# Fitting a minibinder to a helical face of a flavin-dependent oxidoreductase

How do you hold on to a surface made largely of leucine, isoleucine and alanine, with charged residues around its rim? A binder has to cover the oily middle, accommodate the polar edge and keep its own fold intact. That is the problem posed by this site on an LLM class flavin-dependent oxidoreductase from the Terrabacteria group.

Target sequence: MIKVAVMMSATIRDGGGFLAEVRALEAAGAEMIGLDGDGPEHQIIVGAIAAVTQRVRLRIGAPDHAAILQQLSRGRVVVGEPEGETWVKVPIPPDKSAWAATLADQEAAGATGIIVAWDPRLVDLLRNPEPDDRSDLLMSTG

Starting binder, 80 residues: SEAIREMLEEIFDRLLENFGFRDDEDVIRFLRDEGGEDPEVADFLREMIMLYKEINGEDVDEDDIDEEDVEEFLRELRRR

This is the structural model for those sequences.
């Protein structure tokens, strides 16, 4: 099954809401979470993502503070591109049919997973990937 | 901002859990010992405190973070 990585935005208006969304993405089955952008707060936000998650991999762009982030995350930090994996950036599709098509296309192309920018629909897309008029058989073993 | 304060609280809570610290007093003792066998963690904690102060409009150097600064930071962090 193709995997999903989510790139969160560093522009945050509500820290509790942001972290709750991060936890919800993990619970919905996101494989990897990263943080877009840079700035003085970036390291704090990445650290907080590490601190509130249990299973999701944490993608960082550079090895700065990787050792402490590995401690905070209990071994889930990935620096740059994971070795032996193919991750493809795609725009978030407009609806569930387009989502299912994107997943199928990238899986057929041999990708390990897709990378999407955070969108408020992602938790639902991860939990309920079936479109109104598509077949789940194309996306699973059945 | 308030978002950053909430995030720092989560980081420090995870550090308490990961290092077996029972409370913020253990963090203070850890920093007083310059992290003991884990100086990189102590440096990270001081960097976080410095960044928090900078975000709140203070111009502080990481090397200027003393024990009183740590106590004040943790007190502010835990205020609800």
């Amino acid at each position: 099954m193709i995997k999903v990585a989510v790139m969160m935005s560093a522009t945050i208006r509500d820290g509790g809401g942001f972290l709750a969304e991060v936890r919800a993405l993990e619970a919905a089955g996101a494989e990897m979470i990263g943080l877009d952008g840079d700035g003085p707060e970036h390291q704090i936000i990445v650290g907080a993502i590490a601190a509130v998650t249990q299973r999701v991999r944490l993608r960082i762009g550079a090895p700065d503070h990787a050792a402490i982030l590995q401690q905070l995350s209990r071994g889930r930090v990935v620096v740059g591109e994971p070795e032996g994996e193919t991750w493809v950036k795609v725009p978030i599709p407009p609806d569930k049919s387009a989502w299912a098509a994107t997943l199928a296309d990238q899986e057929a192309a041999g990708a390990t997973g897709i990378i999407v920018a955070w969108d408020p629909r992602l938790v639902d897309l991860l939990r309920n990937p079936e479109p109104d008029d598509r077949s789940d058989l194309l996306m699973s073993t059945g | 901002s308030e978002a950053i304060r909430e995030m720092l609280e989560e980081i420090f809570d995870r550090l308490l859990e990961n290092f077996g610290f029972r409370d913020d007093e253990d963090v203070i003792r850890f920093l007083r010992d310059e992290g003991g066998e884990d100086p990189e963690v102590a440096d990270f904690l001081r960097e976080m405190i410095m960044l928090y102060k900078e975000i709140n409009g203070e111009d502080v150097d990481e090397d200027d973070i003393d024990e009183e600064d740590v106590e004040e930071f943790l007190r502010e962090l835990r205020r609800r």

The binder meets the target with helices 1 and 3, and each mutant is made from, and compared with, the best design so far. Every structure and binding effect here is a computational prediction, not a measurement.

## Along binder helix 1

How does predicted binding shift, if at all, with N18A?

Result: It shifts sharply downward. The binder's N18 hydrogen-bonds to target R74 and the backbone of Q71. With alanine, the model cannot place the binder reliably. A lone methyl group may be too small to offer anything in place of those bonds.

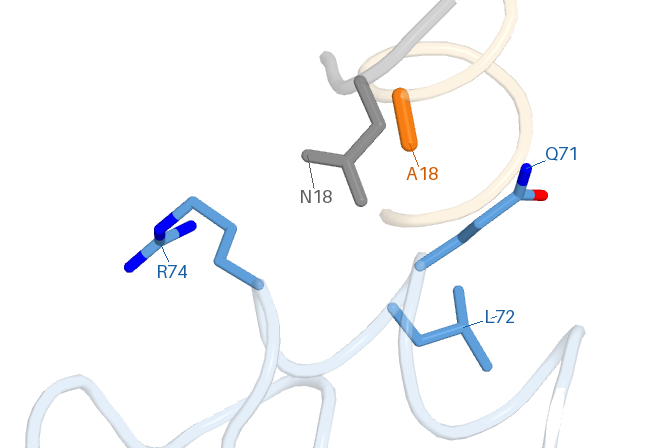
N18A beside target Q71, L72 and R74, with the old side chain in gray, the new one in orange and target residues in blue. Throughout, dashed lines are the polar contacts of just the one model drawn; only those that persist from model to model count as bonds in the text.

Does the R14M mutant gain or lose predicted affinity?

Result: It loses a great deal. The binder's R14 rests against target A51 and L72 and hydrogen-bonds to the backbone of A50, A51, T53 and L72. Methionine cannot donate such bonds, and no dependable binding geometry emerges. Arginine's reach to the backbone seems to outweigh any repulsion from nearby target R74 and R76.

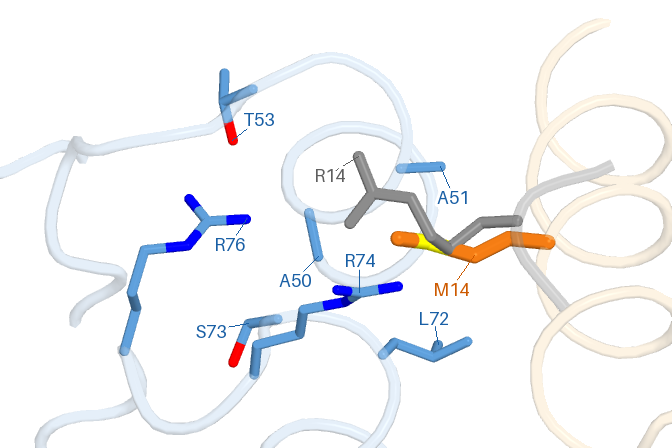
R14M with target A50, A51, T53, L72, R74 and R76.

Does I4T weaken or strengthen the modelled grip?

Result: It weakens it. The binder's I4 leans on target E41 and I44, whereas threonine trades that packing for a hydrogen bond to E41. A bond that must compete with water is probably poor compensation for the lost nonpolar contact.

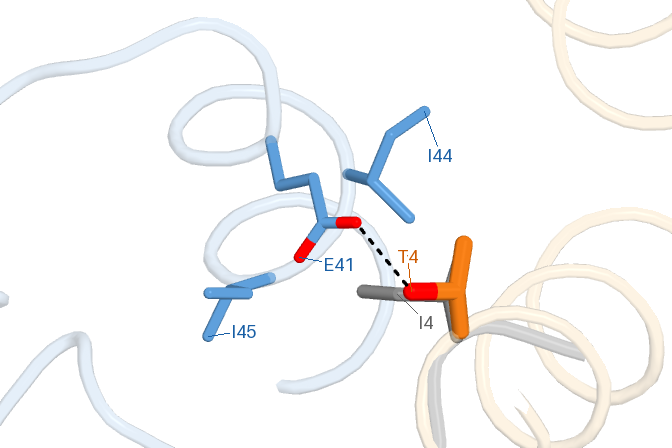
I4T near target E41, I44 and I45.

In which direction does L8K move predicted affinity?

Result: Steeply downward. The binder's L8 sits against target I44, and with lysine the model finds no convincing complex. Burying a charge against isoleucine is a likely cost.

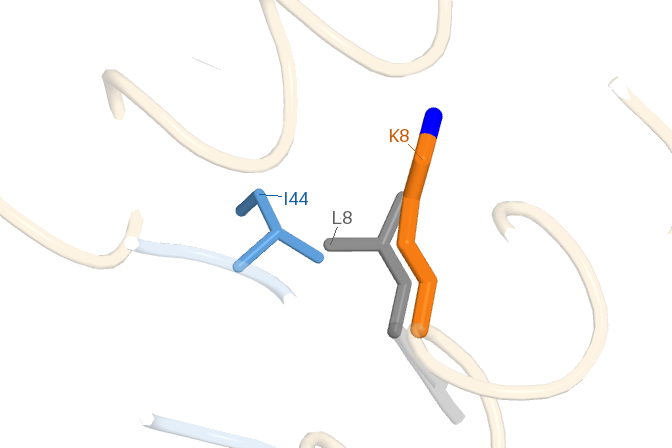
L8K next to target I44.

What happens to computed binding with E10V?

Result: It shifts upward. The binder's E10 lies against target L19 and V52, neither of which can pair with its charge. Valine keeps both neighbors and adds target A48, while binder E6 settles against target G15. A compact hydrocarbon appears to suit this patch better, and E10V is carried forward.

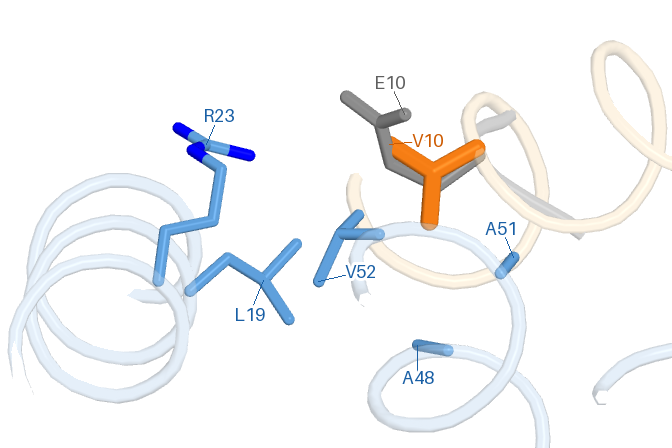
E10V among target L19, R23, A48, A51 and V52.

## Around target residues 67 to 74

Does E40L, in binder helix 3, gain or lose predicted affinity?

Result: It loses heavily. The binder's E40 touches target A67, but leucine finds no lasting partner. Across the interface, target R74 loses its packing with binder R14 and its salt bridge with binder E17, and binder N18 lets go of the target's Q71 backbone. The local contacts do not explain these distant losses.

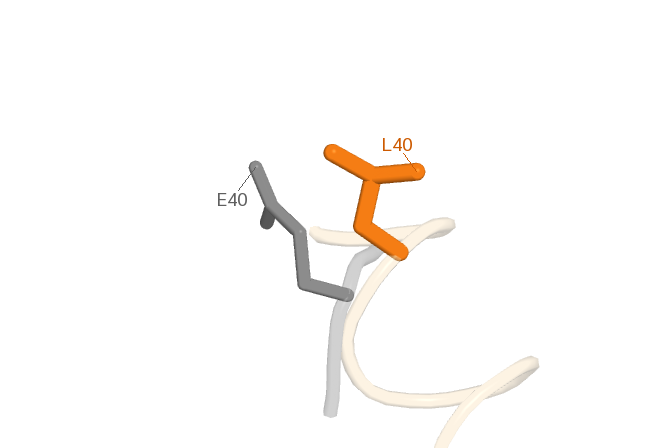
E40L, with the old binder laid onto the new pose and no target residue close enough to draw.

Does N18V loosen or tighten the modelled grip?

Result: It tightens it. Valine gives up the asparagine's hydrogen bonds to target Q71 and R74 and instead nestles against Q71 and L72. Since alanine fares so badly here, the position seems to need enough side chain to engage the target, whether through bonding or packing.

Elsewhere, binder M7 gains target G15, while binder V10 loses target V52, binder I11 loses target A48, and binder R14 drops its bond to the target's A51 backbone. N18V joins E10V in the best design so far.

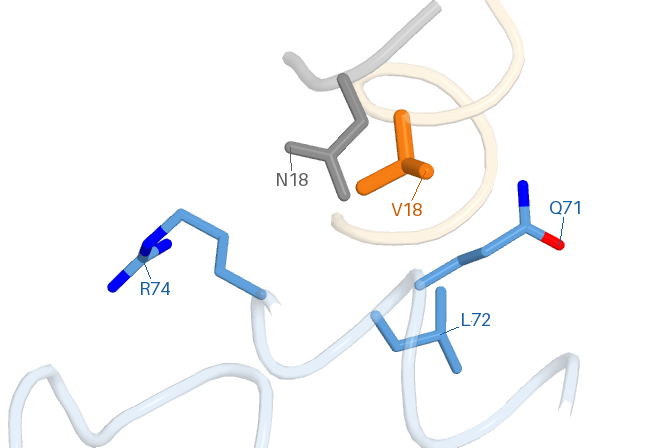
N18V beside target Q71, L72 and R74.

## The pocket around binder position 7

Which way does M7L move predicted affinity?

Result: Neither way, to any clear degree. The binder's M7 fits among target I12, G15, F18, L19 and A48. Leucine loses I12 and F18 but picks up I45, while binder A3 reaches target R13 and D14 and binder I11 regains target A48. The exchange looks even, so methionine stays.

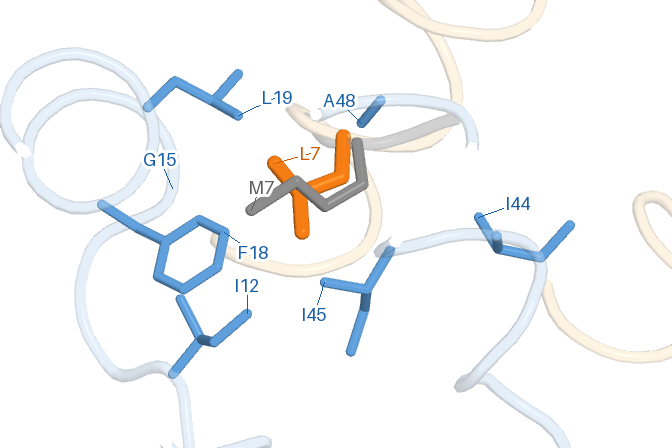
M7L among target I12, G15, F18, L19, I44, I45 and A48.

How does predicted binding respond to M7E?

Result: It falls sharply. Of the methionine's target neighbors, glutamate keeps only L19, and the binder shifts position. Binder A3 pulls away from target I12, and binder I4 from target E41 and I45, despite some new packing at target A48 and L72. The pocket apparently accepts another hydrophobic side chain but resists a carboxylate, which is costly to strip of water.

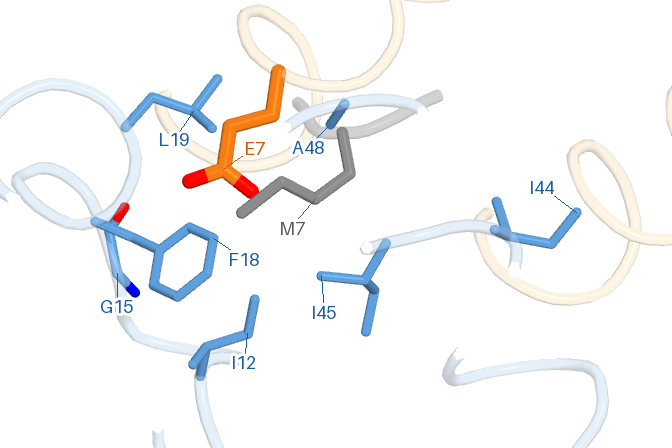
M7E among target I12, G15, F18, L19, I44, I45 and A48.

## The charged residues of binder helix 3

Does the E54R mutant gain or lose predicted affinity?

Result: Neither; it is essentially unchanged. Neither side chain makes sustained contact with the target, which probably explains why reversing the charge matters so little. E54 stays.

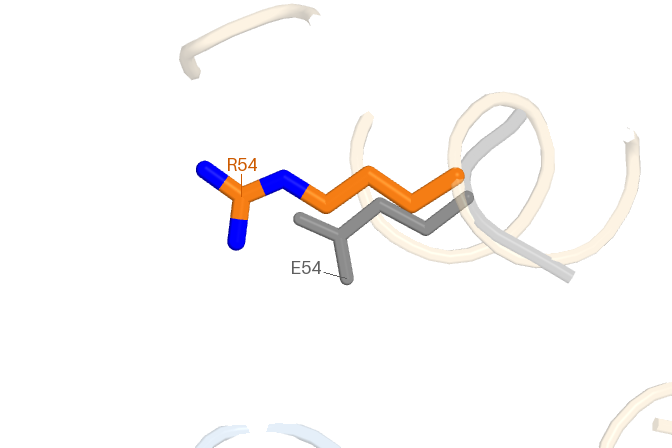
E54R, with no target residue near enough to draw.

Does E40K weaken or strengthen the modelled grip?

Result: Neither; the grip is about the same. In the best design so far, binder E40 only grazes target I68, and lysine does likewise. Binder M48 gains contact with target I44 as binder E6 loses target G15. The sign of the charge seems unimportant at this edge, and the mutation is not kept.

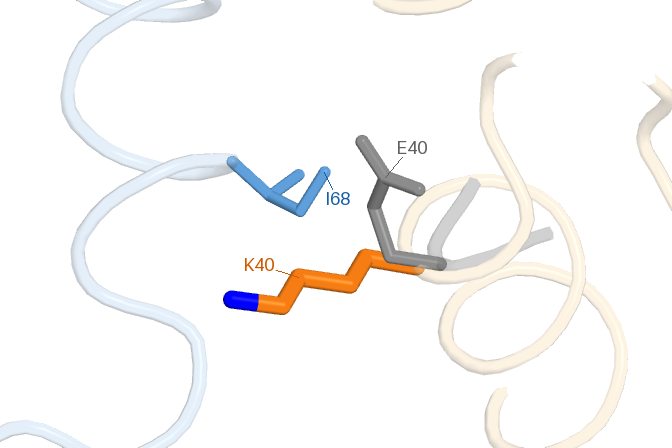
E40K near target I68.

In which direction does E47R shift predicted affinity?

Result: It stays roughly level. The binder's E47 both touches and hydrogen-bonds to target H65. Arginine keeps only the packing, while binder F44 gains contact with target I44. The hydrogen bond looks dispensable, but with no overall gain, E47 remains.

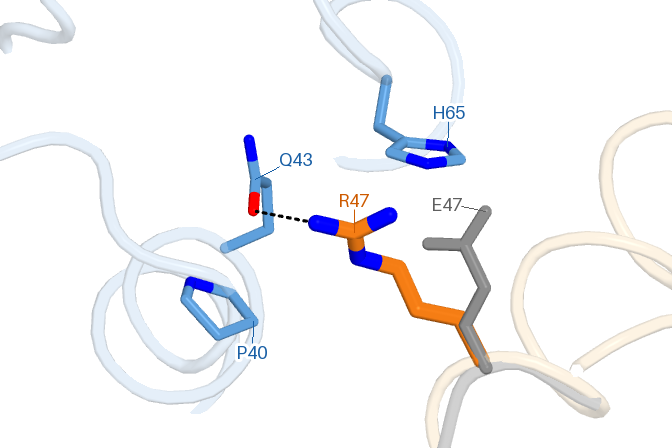
E47R with target P40, Q43 and H65.

## The early turns of helix 1 and the flank of helix 3

How does computed binding shift with A3E?

Result: It shifts far downward. The binder's A3 touches target I12, and the longer glutamate also presses against R13 and D14. Farther along, binder I11 loses target L72 and binder V18 loses both Q71 and L72, although binder I11 gains target A48 and binder L15 gains L72. Extra bulk and negative charge beside target D14 may be nudging the helix out of place.

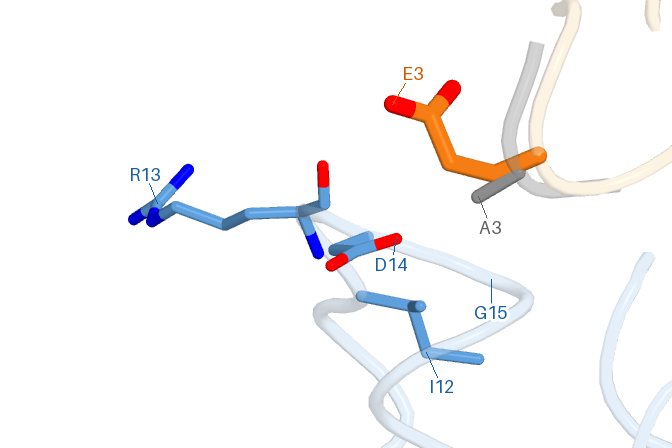
A3E beside target I12, R13, D14 and G15.

Does I4L gain or lose predicted affinity?

Result: Neither, to speak of. The binder's I4 now lies against target E41 and I45, and leucine does the same. Taken with the threonine mutant, this suggests that nonpolar bulk matters more than the exact branching. Isoleucine stays.

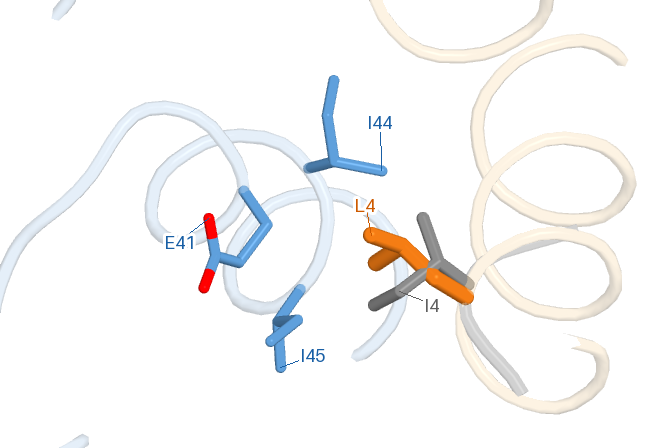
I4L near target E41, I44 and I45.

Does I11T weaken or strengthen the modelled grip?

Result: It strengthens it. The binder's I11 contacts target I44, G47 and L72. Threonine stays against G47, gives up L72, and hydrogen-bonds to the backbone of I44 and A48. Meanwhile, binder M7 gains target I45, and binder F44 and M48 close in on target I44.

Glycine and alanine leave the target helix's backbone accessible here, so a smaller side chain with a hydroxyl can plausibly bond to it and let its neighbors settle closer. I11T is carried forward.

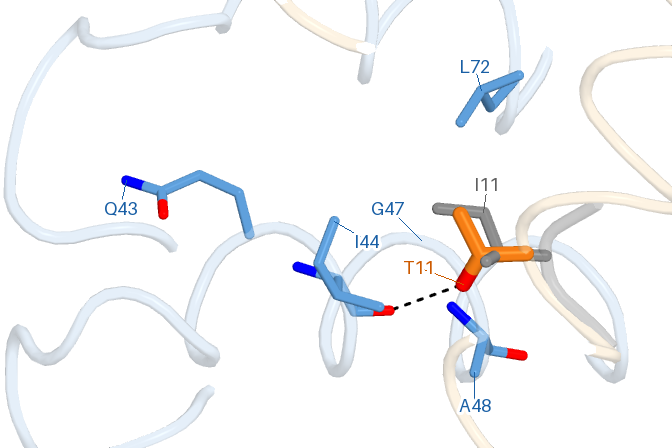
I11T with target Q43, I44, G47, A48 and L72.

Which way does E40L move predicted affinity now that the binder carries V18 and T11?

Result: Neither way; it is about the same. Glutamate and leucine both rest against target I68, and E40 stays. The earlier large penalty evidently depends on context: the binder no longer has N18, whose bond to target Q71 is lost in that first E40L mutant. Whether that accounts for the difference is uncertain.

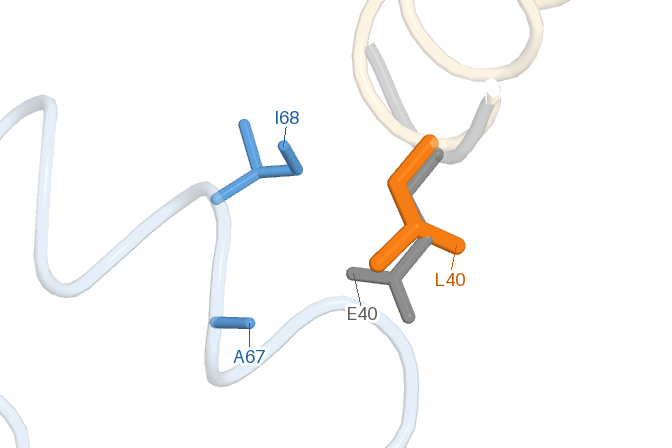
E40L near target A67 and I68.

## What this target wants

The best design overall combines E10V, N18V and I11T. It is predicted to bind far better than the starting design, with a confidently modelled interface.

Final sequence: SEAIREMLEVTFDRLLEVFGFRDDEDVIRFLRDEGGEDPEVADFLREMIMLYKEINGEDVDEDDIDEEDVEEFLRELRRR

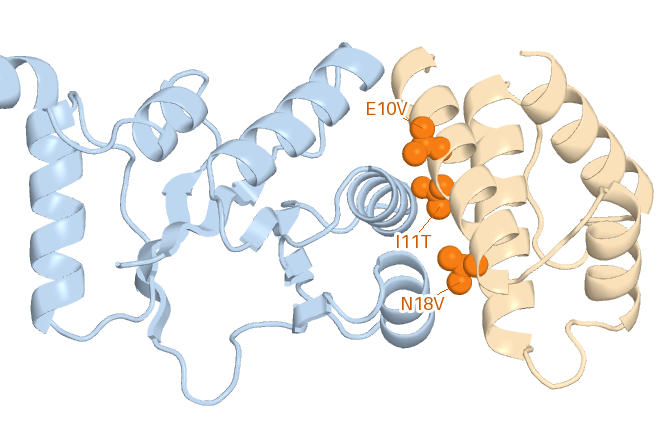
The whole final complex, with the target in pale blue, the binder in pale orange and side chains that differ from the start as orange spheres.

The predictions favor a nonpolar stripe along binder helix 1: isoleucine or leucine at 4, methionine or leucine at 7, leucine at 8 and valine at 10. Together these cover the target's hydrophobic patch around L19, I44, I45 and A48. Valine at binder position 18 extends the packing to target Q71 and L72.

The favored polar residues are those that reach the target's backbone: binder T11 to target I44 and A48, and binder R14 to target L72. On helix 3, binder F44, M48 and L51 gather around target I44, though mutations do not test their contribution. Binder positions 40, 47 and 54 tolerate charge reversal without predicted benefit.

The predictions argue against glutamate at binder positions 3 and 7, lysine at 8, threonine at 4, methionine at 14 and alanine at 18. Leucine at 40 is neutral at best. Above all, they favor keeping charge off the oily patch and placing hydrogen-bond donors where the target's backbone is open to them.